Side-chain changes in a nanobody against a Roadblock/LAMTOR2 protein

The target is a Roadblock/LAMTOR2 domain-containing protein from Chloroflexineae.

Target sequence: MNVTTILNETITSVKGAQFAGIVGTDGLGVAMAYHPATAELDLDIELAELELAELASRATAAAARIGAGFVRDLVIETDVLLMLAIQIMPGYYGVLGVLSEMANLGKARFALQAMVERLRTEL

Starting nanobody, numbered sequentially along the chain: QWQLVESGGGLVQAGGSLRLSCTASGFSIRTYELGWYRQTAGNEREWVAFIDTDNLEMYADSVKGRFTISRDNAKNTVYLQMNSLKPEDTAVYYCAAREVFRAGLSWGQGTPVTVSS

Here is the predicted structure of the unmutated complex.
Amino acid sequence: MNVTTILNETITSVKGAQFAGIVGTDGLGVAMAYHPATAELDLDIELAELELAELASRATAAAARIGAGFVRDLVIETDVLLMLAIQIMPGYYGVLGVLSEMANLGKARFALQAMVERLRTEL
Amino acid sequence: QWQLVESGGGLVQAGGSLRLSCTASGFSIRTYELGWYRQTAGNEREWVAFIDTDNLEMYADSVKGRFTISRDNAKNTVYLQMNSLKPEDTAVYYCAAREVFRAGLSWGQGTPVTVSS
């Protein structure tokens, strides 16, 4: 089972999911999948990917400076999107974006964790 | 030149069937995700069906069980089989393609479908 399938199955398993992917903390996206209906949103979804990677990088640096180890997950809830990032391995995060009006944080976190575990076996 | 050209639209009675085709030129669809969208006058385009590079099919709720998307990489063509058509399926249907890992879609010119009651 390949990376693209894992990402798309995660999207279809979560109501309101708009994107799922793998981002690196050096600001480079590795792989992304987008829900086909995302084009109907007035959002820059590809920019959201880049911004989430930057935030994960900064959170990692902050945790290191205070001696708190690595960032395990990051949750950002805005008026429009609930965005999550969970570490796959050092330097790489699995990400999931869900429309806030449809989101359930617990279900989104569970789905992203399951996606990350599947990705670890493929990477 | 990169192009998507739809065909197969027309007038059909409610309960009938149509098959839409979309042929790509200038690129191979093998590494692309492909979809169908539709638009009525004065409204935004809405997503209908989508197929990824591994043939995972996704459908809007309004068409599940009635429409089937498929692809033929050898013919560089994607299809939409539309069964049990309803008047509310009346729209201009657009083929769309995007590269794996990208959000942006490239569009065809559209093919009109009219479903009469």

Every structure and outcome here is a computed prediction, not a laboratory measurement.

Problem 1. Does A103R leave the nanobody's affinity intact?

Solution. Predicted affinity actually increases. In CDR3, A103 rests against target Y34 and E46 and hydrogen-bonds to E46 through its backbone. Arginine keeps the Y34 contact, reaches target I45, forms a salt bridge with E46 and hydrogen-bonds to the target backbone at T38, L41 and L43. Its length probably lets it occupy space that alanine cannot reach. A103R is carried forward.

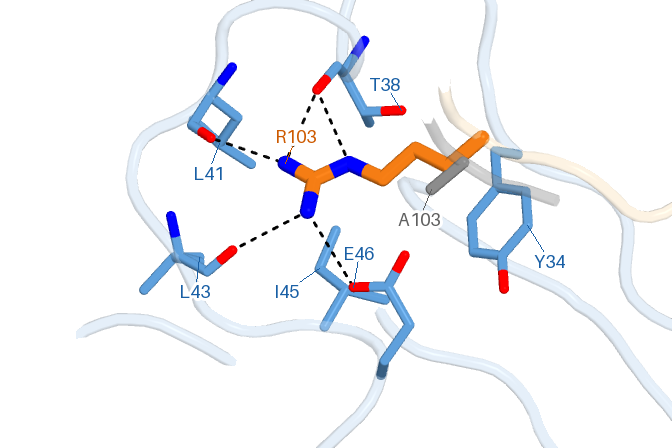
A103R, with the old side chain gray, the new one orange, and target Y34, T38, L41, L43, I45 and E46 blue. Here and below, any dashes link polar atoms that lie close in one sampled model; a bond that most other predictions lack is treated as absent in the text.

Problem 2. Which direction does binding move with R98F?

Solution. Sharply downward, by prediction. R98 in CDR3 lies against target Y34 and hydrogen-bonds to its backbone. With phenylalanine, the nanobody cannot be placed reliably on the target. The ring has no hydrogen-bond donor, which may explain the loss. R98 stays.

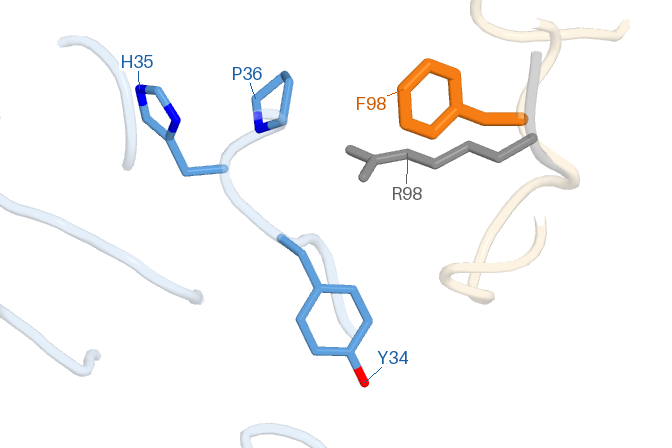
R98F beside target Y34, H35 and P36.

Problem 3. Does D54G+R102V compromise recognition of the target?

Solution. No, predicted recognition improves. D54 in CDR2 hydrogen-bonds to target N2 and T5, whereas glycine only grazes T5. Position 102 in CDR3 hardly meets target Y34 as either arginine or valine. Elsewhere, binder Y37 gains contact with target A39. These contacts do not readily explain the improvement, and neither change can be credited alone. Both join A103R in the best design so far.

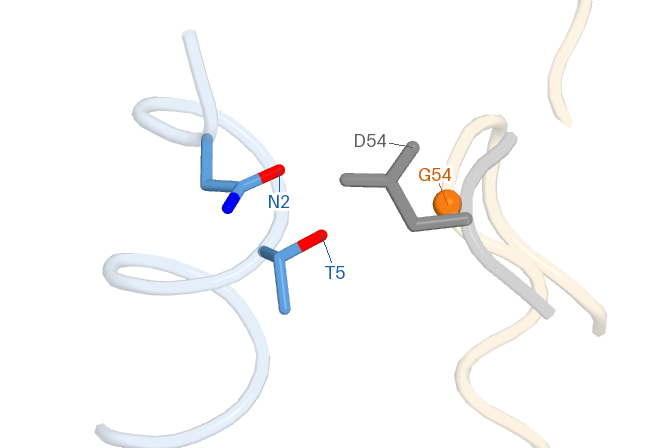
D54G beside target N2 and T5.

Problem 4. Would you expect T53S+R103F to help this binder engage the target?

Solution. No, it is expected to hinder engagement. Position 53 in CDR2 just brushes target T4 before and after. F103 lies against target Y34, T38 and E46, but loses arginine's hydrogen bonds, salt bridge and contact with target I45. Binder Y37 and L105 also part from target A39. Position 103 seems the likelier cause, though the pairing leaves that open. Neither change is kept.

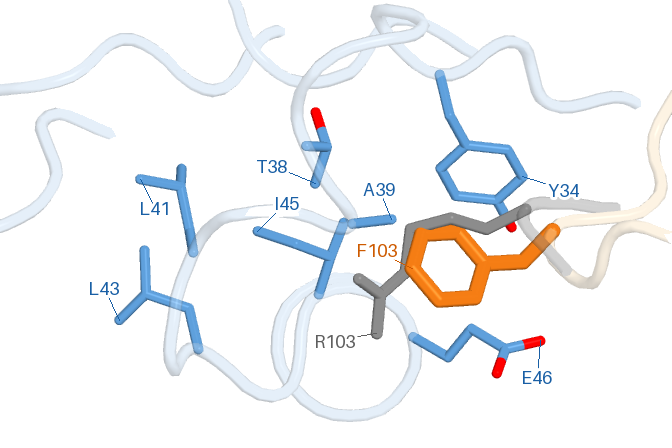
R103F among target Y34, T38, A39, I45 and E46.

Problem 5. If the binder carried R98F+L105M, would its binding get stronger?

Solution. No, it is predicted to weaken greatly. In the best design so far, R98 bonds to the backbone of target Y34, and L105, also in CDR3, touches target A39. The candidate has no dependable binding geometry. Since R98F alone has the same effect, this says little about methionine at 105. Both changes are dropped.

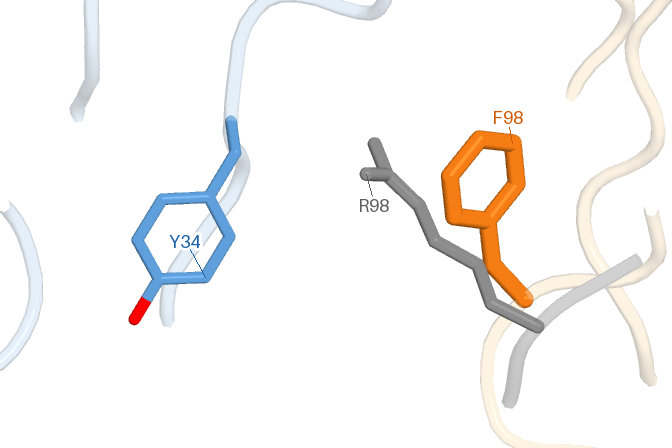
R98F near target Y34, with the candidate laid onto the earlier design's pose.

Problem 6. Does R98Q leave affinity intact?

Solution. No, predicted affinity drops steeply, and no trustworthy complex emerges. Glutamine can donate hydrogen bonds, but it is shorter than arginine and uncharged. Holding the backbone of target Y34 may therefore take arginine's reach or charge as well as polarity. R98 is retained.

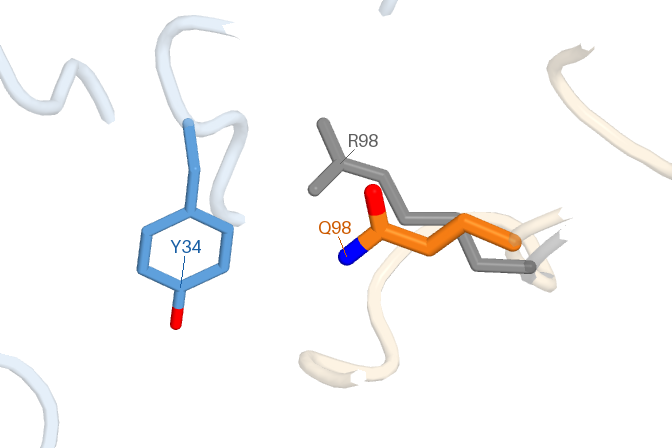
R98Q beside target Y34.

Problem 7. Which way does binding move with R103M?

Solution. Nowhere much; predicted binding stays flat. Methionine preserves the packing against target Y34, I45 and E46, without the salt bridge or the bonds to the target backbone. The backbone of binder W47 gains a hydrogen bond to target E40, while binder Y37 and L105 lose target A39. A long, flexible side chain may thus matter more here than charge. With no gain, R103 stays.

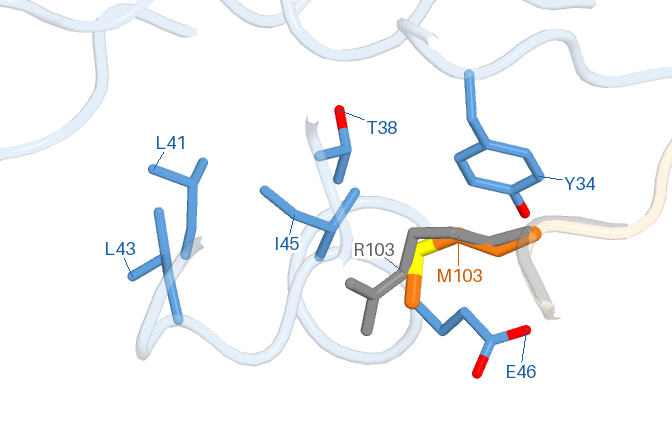
R103M among target Y34, T38, L41, I45 and E46.

Problem 8. Does G54S compromise recognition?

Solution. No, modelled recognition is essentially unaffected. Where glycine skims target T5, serine hydrogen-bonds to target N2 and T5, as the starting aspartate does. The added bonds bring no evident benefit, perhaps because they merely replace bonds to water. G54 stays.

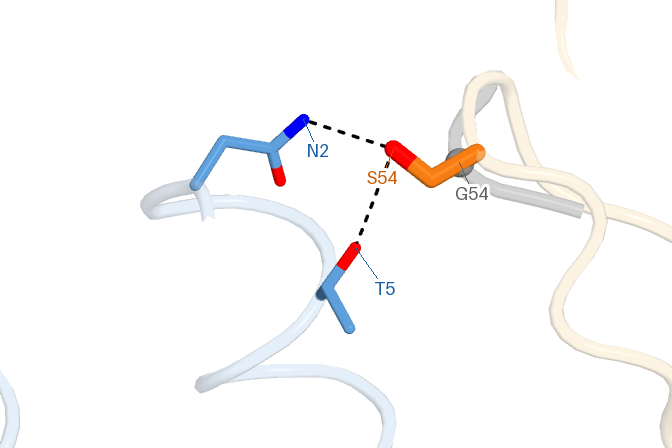
G54S beside target N2 and T5.

Problem 9. Would you expect R98D+V100L to help engagement?

Solution. No, it is predicted to hinder engagement severely. Beforehand, R98 bonds to the backbone of target Y34 and V100 in CDR3 lightly touches target T4; afterward, the nanobody's placement is uncertain. Short, negative aspartate is a poor partner for a backbone carbonyl, consistent with the other replacements at 98, although leucine may contribute too. Neither is adopted.

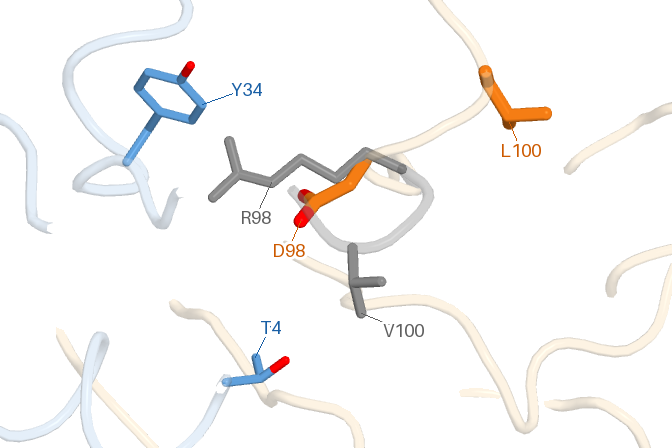
R98D+V100L near target T4 and Y34, laid onto the earlier design's pose.

Problem 10. If the binder carried R103W, would it bind more strongly?

Solution. No, computed binding becomes much weaker. Tryptophan contacts target Y34, T38, I45 and E46 but makes none of arginine's polar bonds. Binder Y37 and L105 lose target A39, while binder W47 gains a backbone bond to target E40 and binder M58 meets target H35. Methionine gives up the same polar bonds without penalty, so the rigid bulk of the rings is the more plausible trouble. R103 remains.

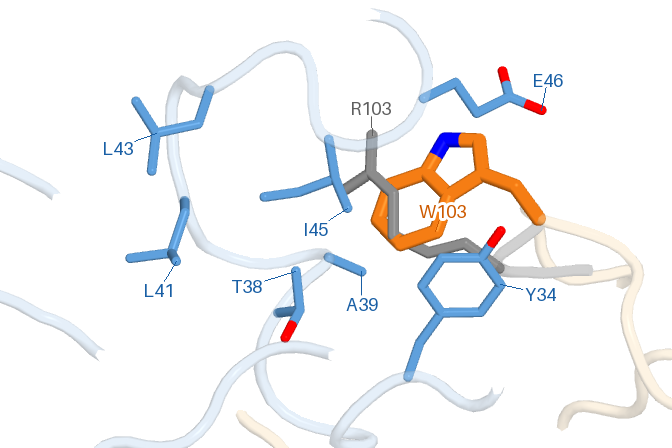
R103W among target Y34, T38, A39, I45 and E46.

Problem 11. Does D52L+M58Q leave affinity intact?

Solution. No, modelled affinity falls a long way. In CDR2, D52 hydrogen-bonds to target N8, and M58 nestles against target T12 and P36. The candidate makes a polar contact greasy and a greasy contact polar, and it yields no reliable complex. Either mismatch could be responsible, and both changes are discarded.

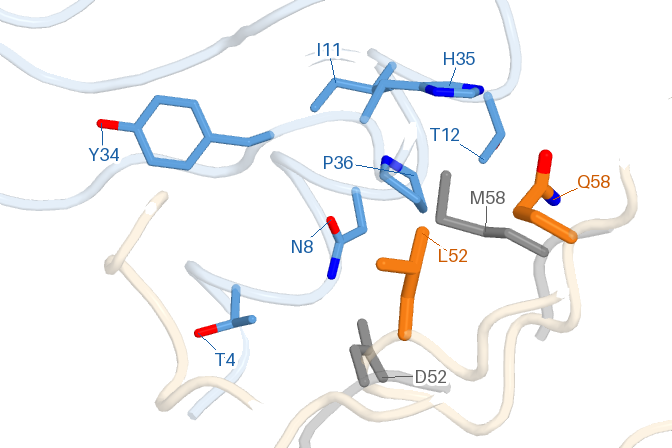
D52L+M58Q near target N8, T12, H35 and P36.

Problem 12. Which direction does binding move with V102P+R103Q?

Solution. Far downward in the prediction, with no settled placement on the target. V102 has only glancing contact with target Y34, but proline could constrain the CDR3 backbone. Glutamine cannot form R103's salt bridge with target E46 and may pack less well along target Y34 and I45. The two effects cannot be separated, and the pair is set aside.

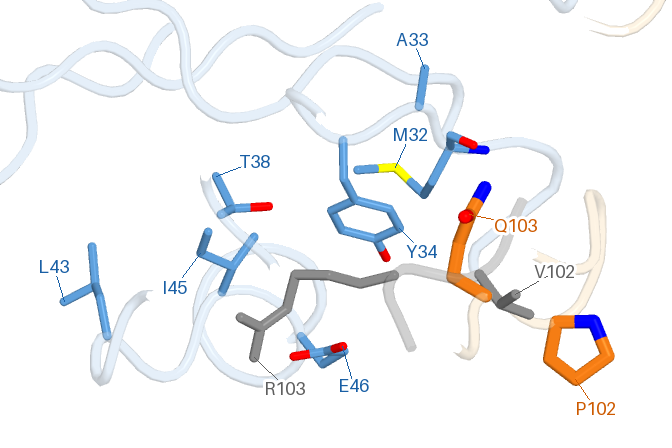
V102P+R103Q near target Y34, T38, I45 and E46, laid onto the earlier design's pose.

Problem 13. Does D52I+V102L compromise recognition of the target?

Solution. Yes, predicted recognition is badly compromised. Isoleucine touches target N8 but cannot hydrogen-bond to it as aspartate does, and position 102 still only skims target Y34. Binder L56 loses target E9, and binder R103 loses its bond to target L41, though binder R98 gains packing against Y34. The missing polar partner for N8 is a reasonable suspect, but it is not tested alone. Neither change is kept.

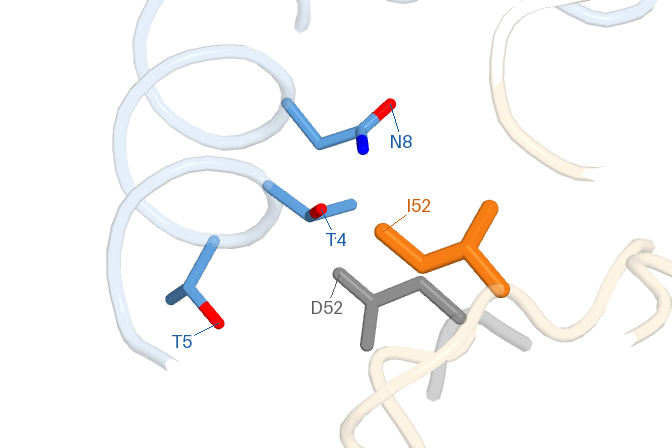
D52I beside target T4, T5 and N8.

Problem 14. Would you expect F101S+V102R to help the binder engage?

Solution. No, computed engagement seems unaffected. F101 in CDR3 lies against A31 and M32 on a target strand. Serine keeps the M32 contact and hydrogen-bonds to its backbone, which may compensate for the lost ring. Position 102 remains marginal to target Y34, and binder Y37 loses target A39. The best design so far is unchanged.

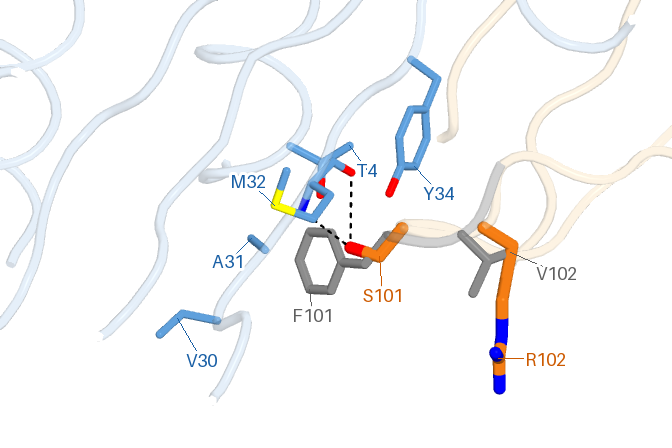
F101S+V102R near target A31, M32 and Y34.

Problem 15. If the binder carried T53V+V102R, would its binding get stronger?

Solution. No, predicted binding stays about the same. Valine sits more closely against target T4 than threonine does, while arginine at 102 makes the same faint contact with target Y34 as valine. The extra packing appears to count for little, and neither change is carried forward.

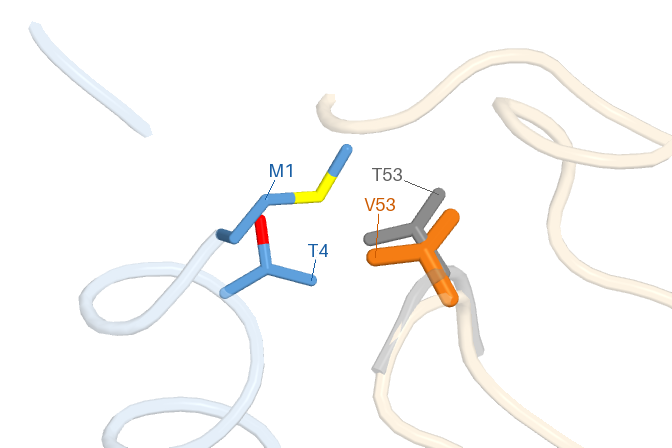
T53V beside target M1 and T4.

Problem 16. Does F101S+L105F leave affinity intact?

Solution. Predicted affinity in fact rises. S101 gives up target A31 but hydrogen-bonds to the backbone of target M32 through both its side chain and its own backbone. F105 covers target P36 as well as the A39 that leucine reaches. Binder T53 gains a hydrogen bond to target N2, and binder M58 and V100 settle against target N8 and T4 respectively, while binder Y37 loses A39. The flat result for F101S+V102R hints that F105 matters, but it is never tested alone. Both changes enter the best design so far.

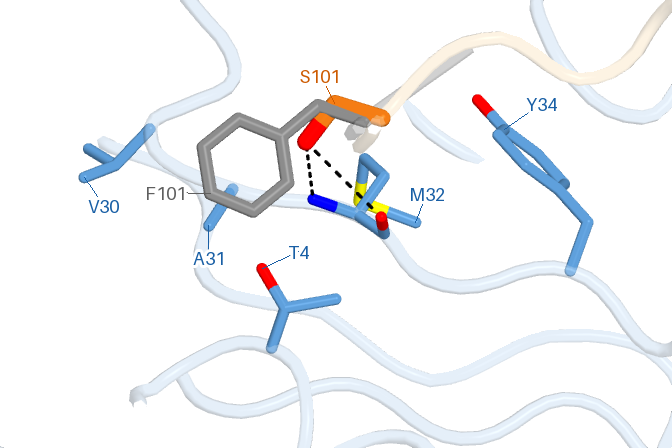
F101S near target V30, A31, M32 and Y34.

Problem 17. Which way does binding move with F50N+V100T?

Solution. Steeply downward, as modelled. Position 50 in CDR2 still touches target P36, but asparagine lacks the aromatic face that suits a proline ring. T100 only brushes target T4, where valine fits closely. Binder F105 loses P36, and E33 in CDR1 loses its hydrogen bond to target N8. Poorer nonpolar packing at either site could explain the drop, and F50 and V100 stay.

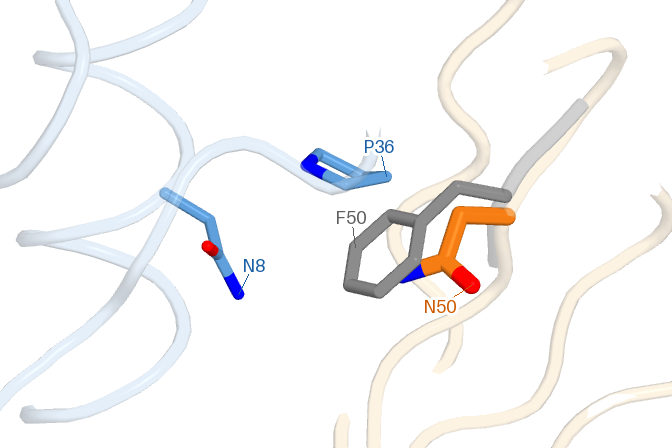
F50N beside target N8 and P36.

Problem 18. Does D52L+L56K compromise recognition?

Solution. Yes, computed recognition suffers greatly. Leucine replaces D52's hydrogen bonds to target T5 and N8 with simple contact at N8. L56 in CDR2 rests on target N8 and E9, whereas lysine only grazes target E9 and T12, forming no salt bridge. Binder E33 and M58 also lose their hold on N8, and binder T53 its bond to target N2. The polar network along this helix seems to unravel, and both changes are rejected.

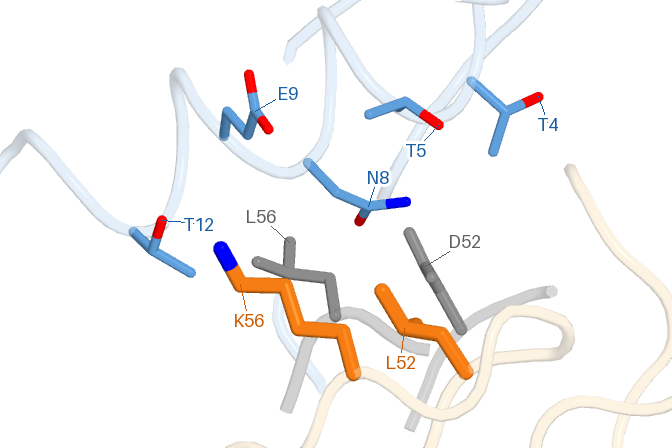
D52L+L56K near target T5, N8, E9 and T12.

Problem 19. Would you expect F50Y+T53W to help engagement?

Solution. No, it is expected to hinder engagement greatly. Tyrosine stays against target P36, but tryptophan forfeits T53's bond to target N2 and finds no lasting contact. Binder E33 and M58 lose their contacts with target N8, and binder S101 loses its backbone-to-backbone bond with target M32. Added bulk at either position may shift the fit. Neither change is kept.

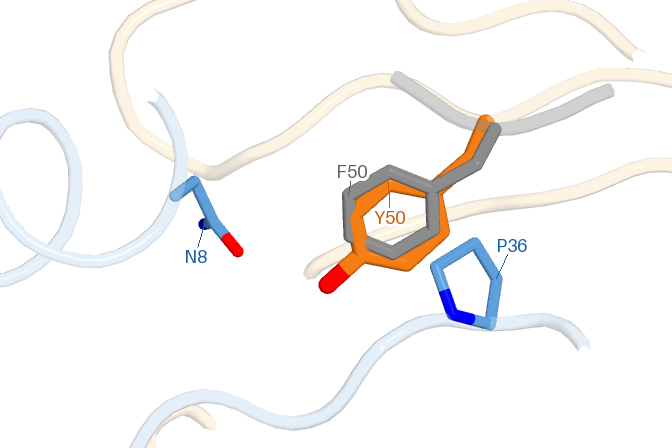
F50Y beside target N8 and P36.

The best design overall comes from candidate 16. It carries D54G+F101S+R102V+A103R+L105F and has a confidently modelled interface, with predicted binding far better than that of the start.

Final sequence: QWQLVESGGGLVQAGGSLRLSCTASGFSIRTYELGWYRQTAGNEREWVAFIDTGNLEMYADSVKGRFTISRDNAKNTVYLQMNSLKPEDTAVYYCAAREVSVRGFSWGQGTPVTVSS

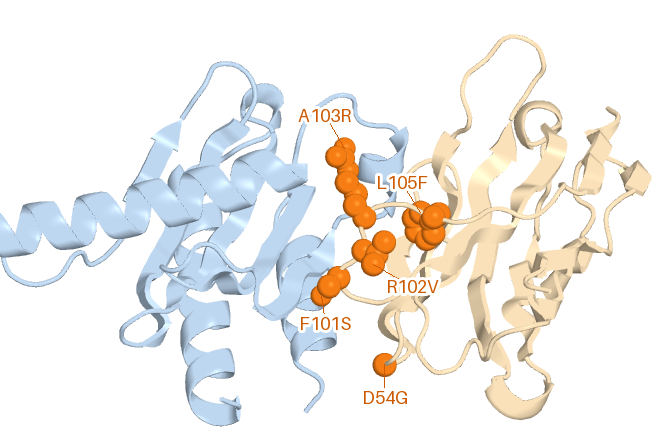
The whole final complex, with the target pale blue, the binder pale orange and the side chains that differ from the start as orange spheres.

Against this target, the predictions favor a CDR3 anchored around target Y34. Binder position 98 calls for arginine bonded to that residue's backbone, since every candidate replacing it fares much worse. Position 103 favors a long, flexible side chain along target Y34, I45 and E46: arginine and methionine do comparably, while candidates with aromatic rings there do worse. Binder S101 and F105 are favored together, one bonding to the target strand at M32 and the other covering target P36 and A39.

In CDR2, the favored arrangement has D52 bonded to target T5 and N8, nonpolar L56 and M58 along the same helix, and F50 on target P36, which framework Y37 and W47 also contact. The CDR2 evidence comes from paired changes, but it argues against greasy residues at 52, polar replacements at 50, 56 or 58, and tryptophan at 53. There is more freedom at 54, where glycine or serine serves, and apparently at 102, with valine or arginine. Extra hydrogen bonds or larger side chains do not by themselves improve predicted binding.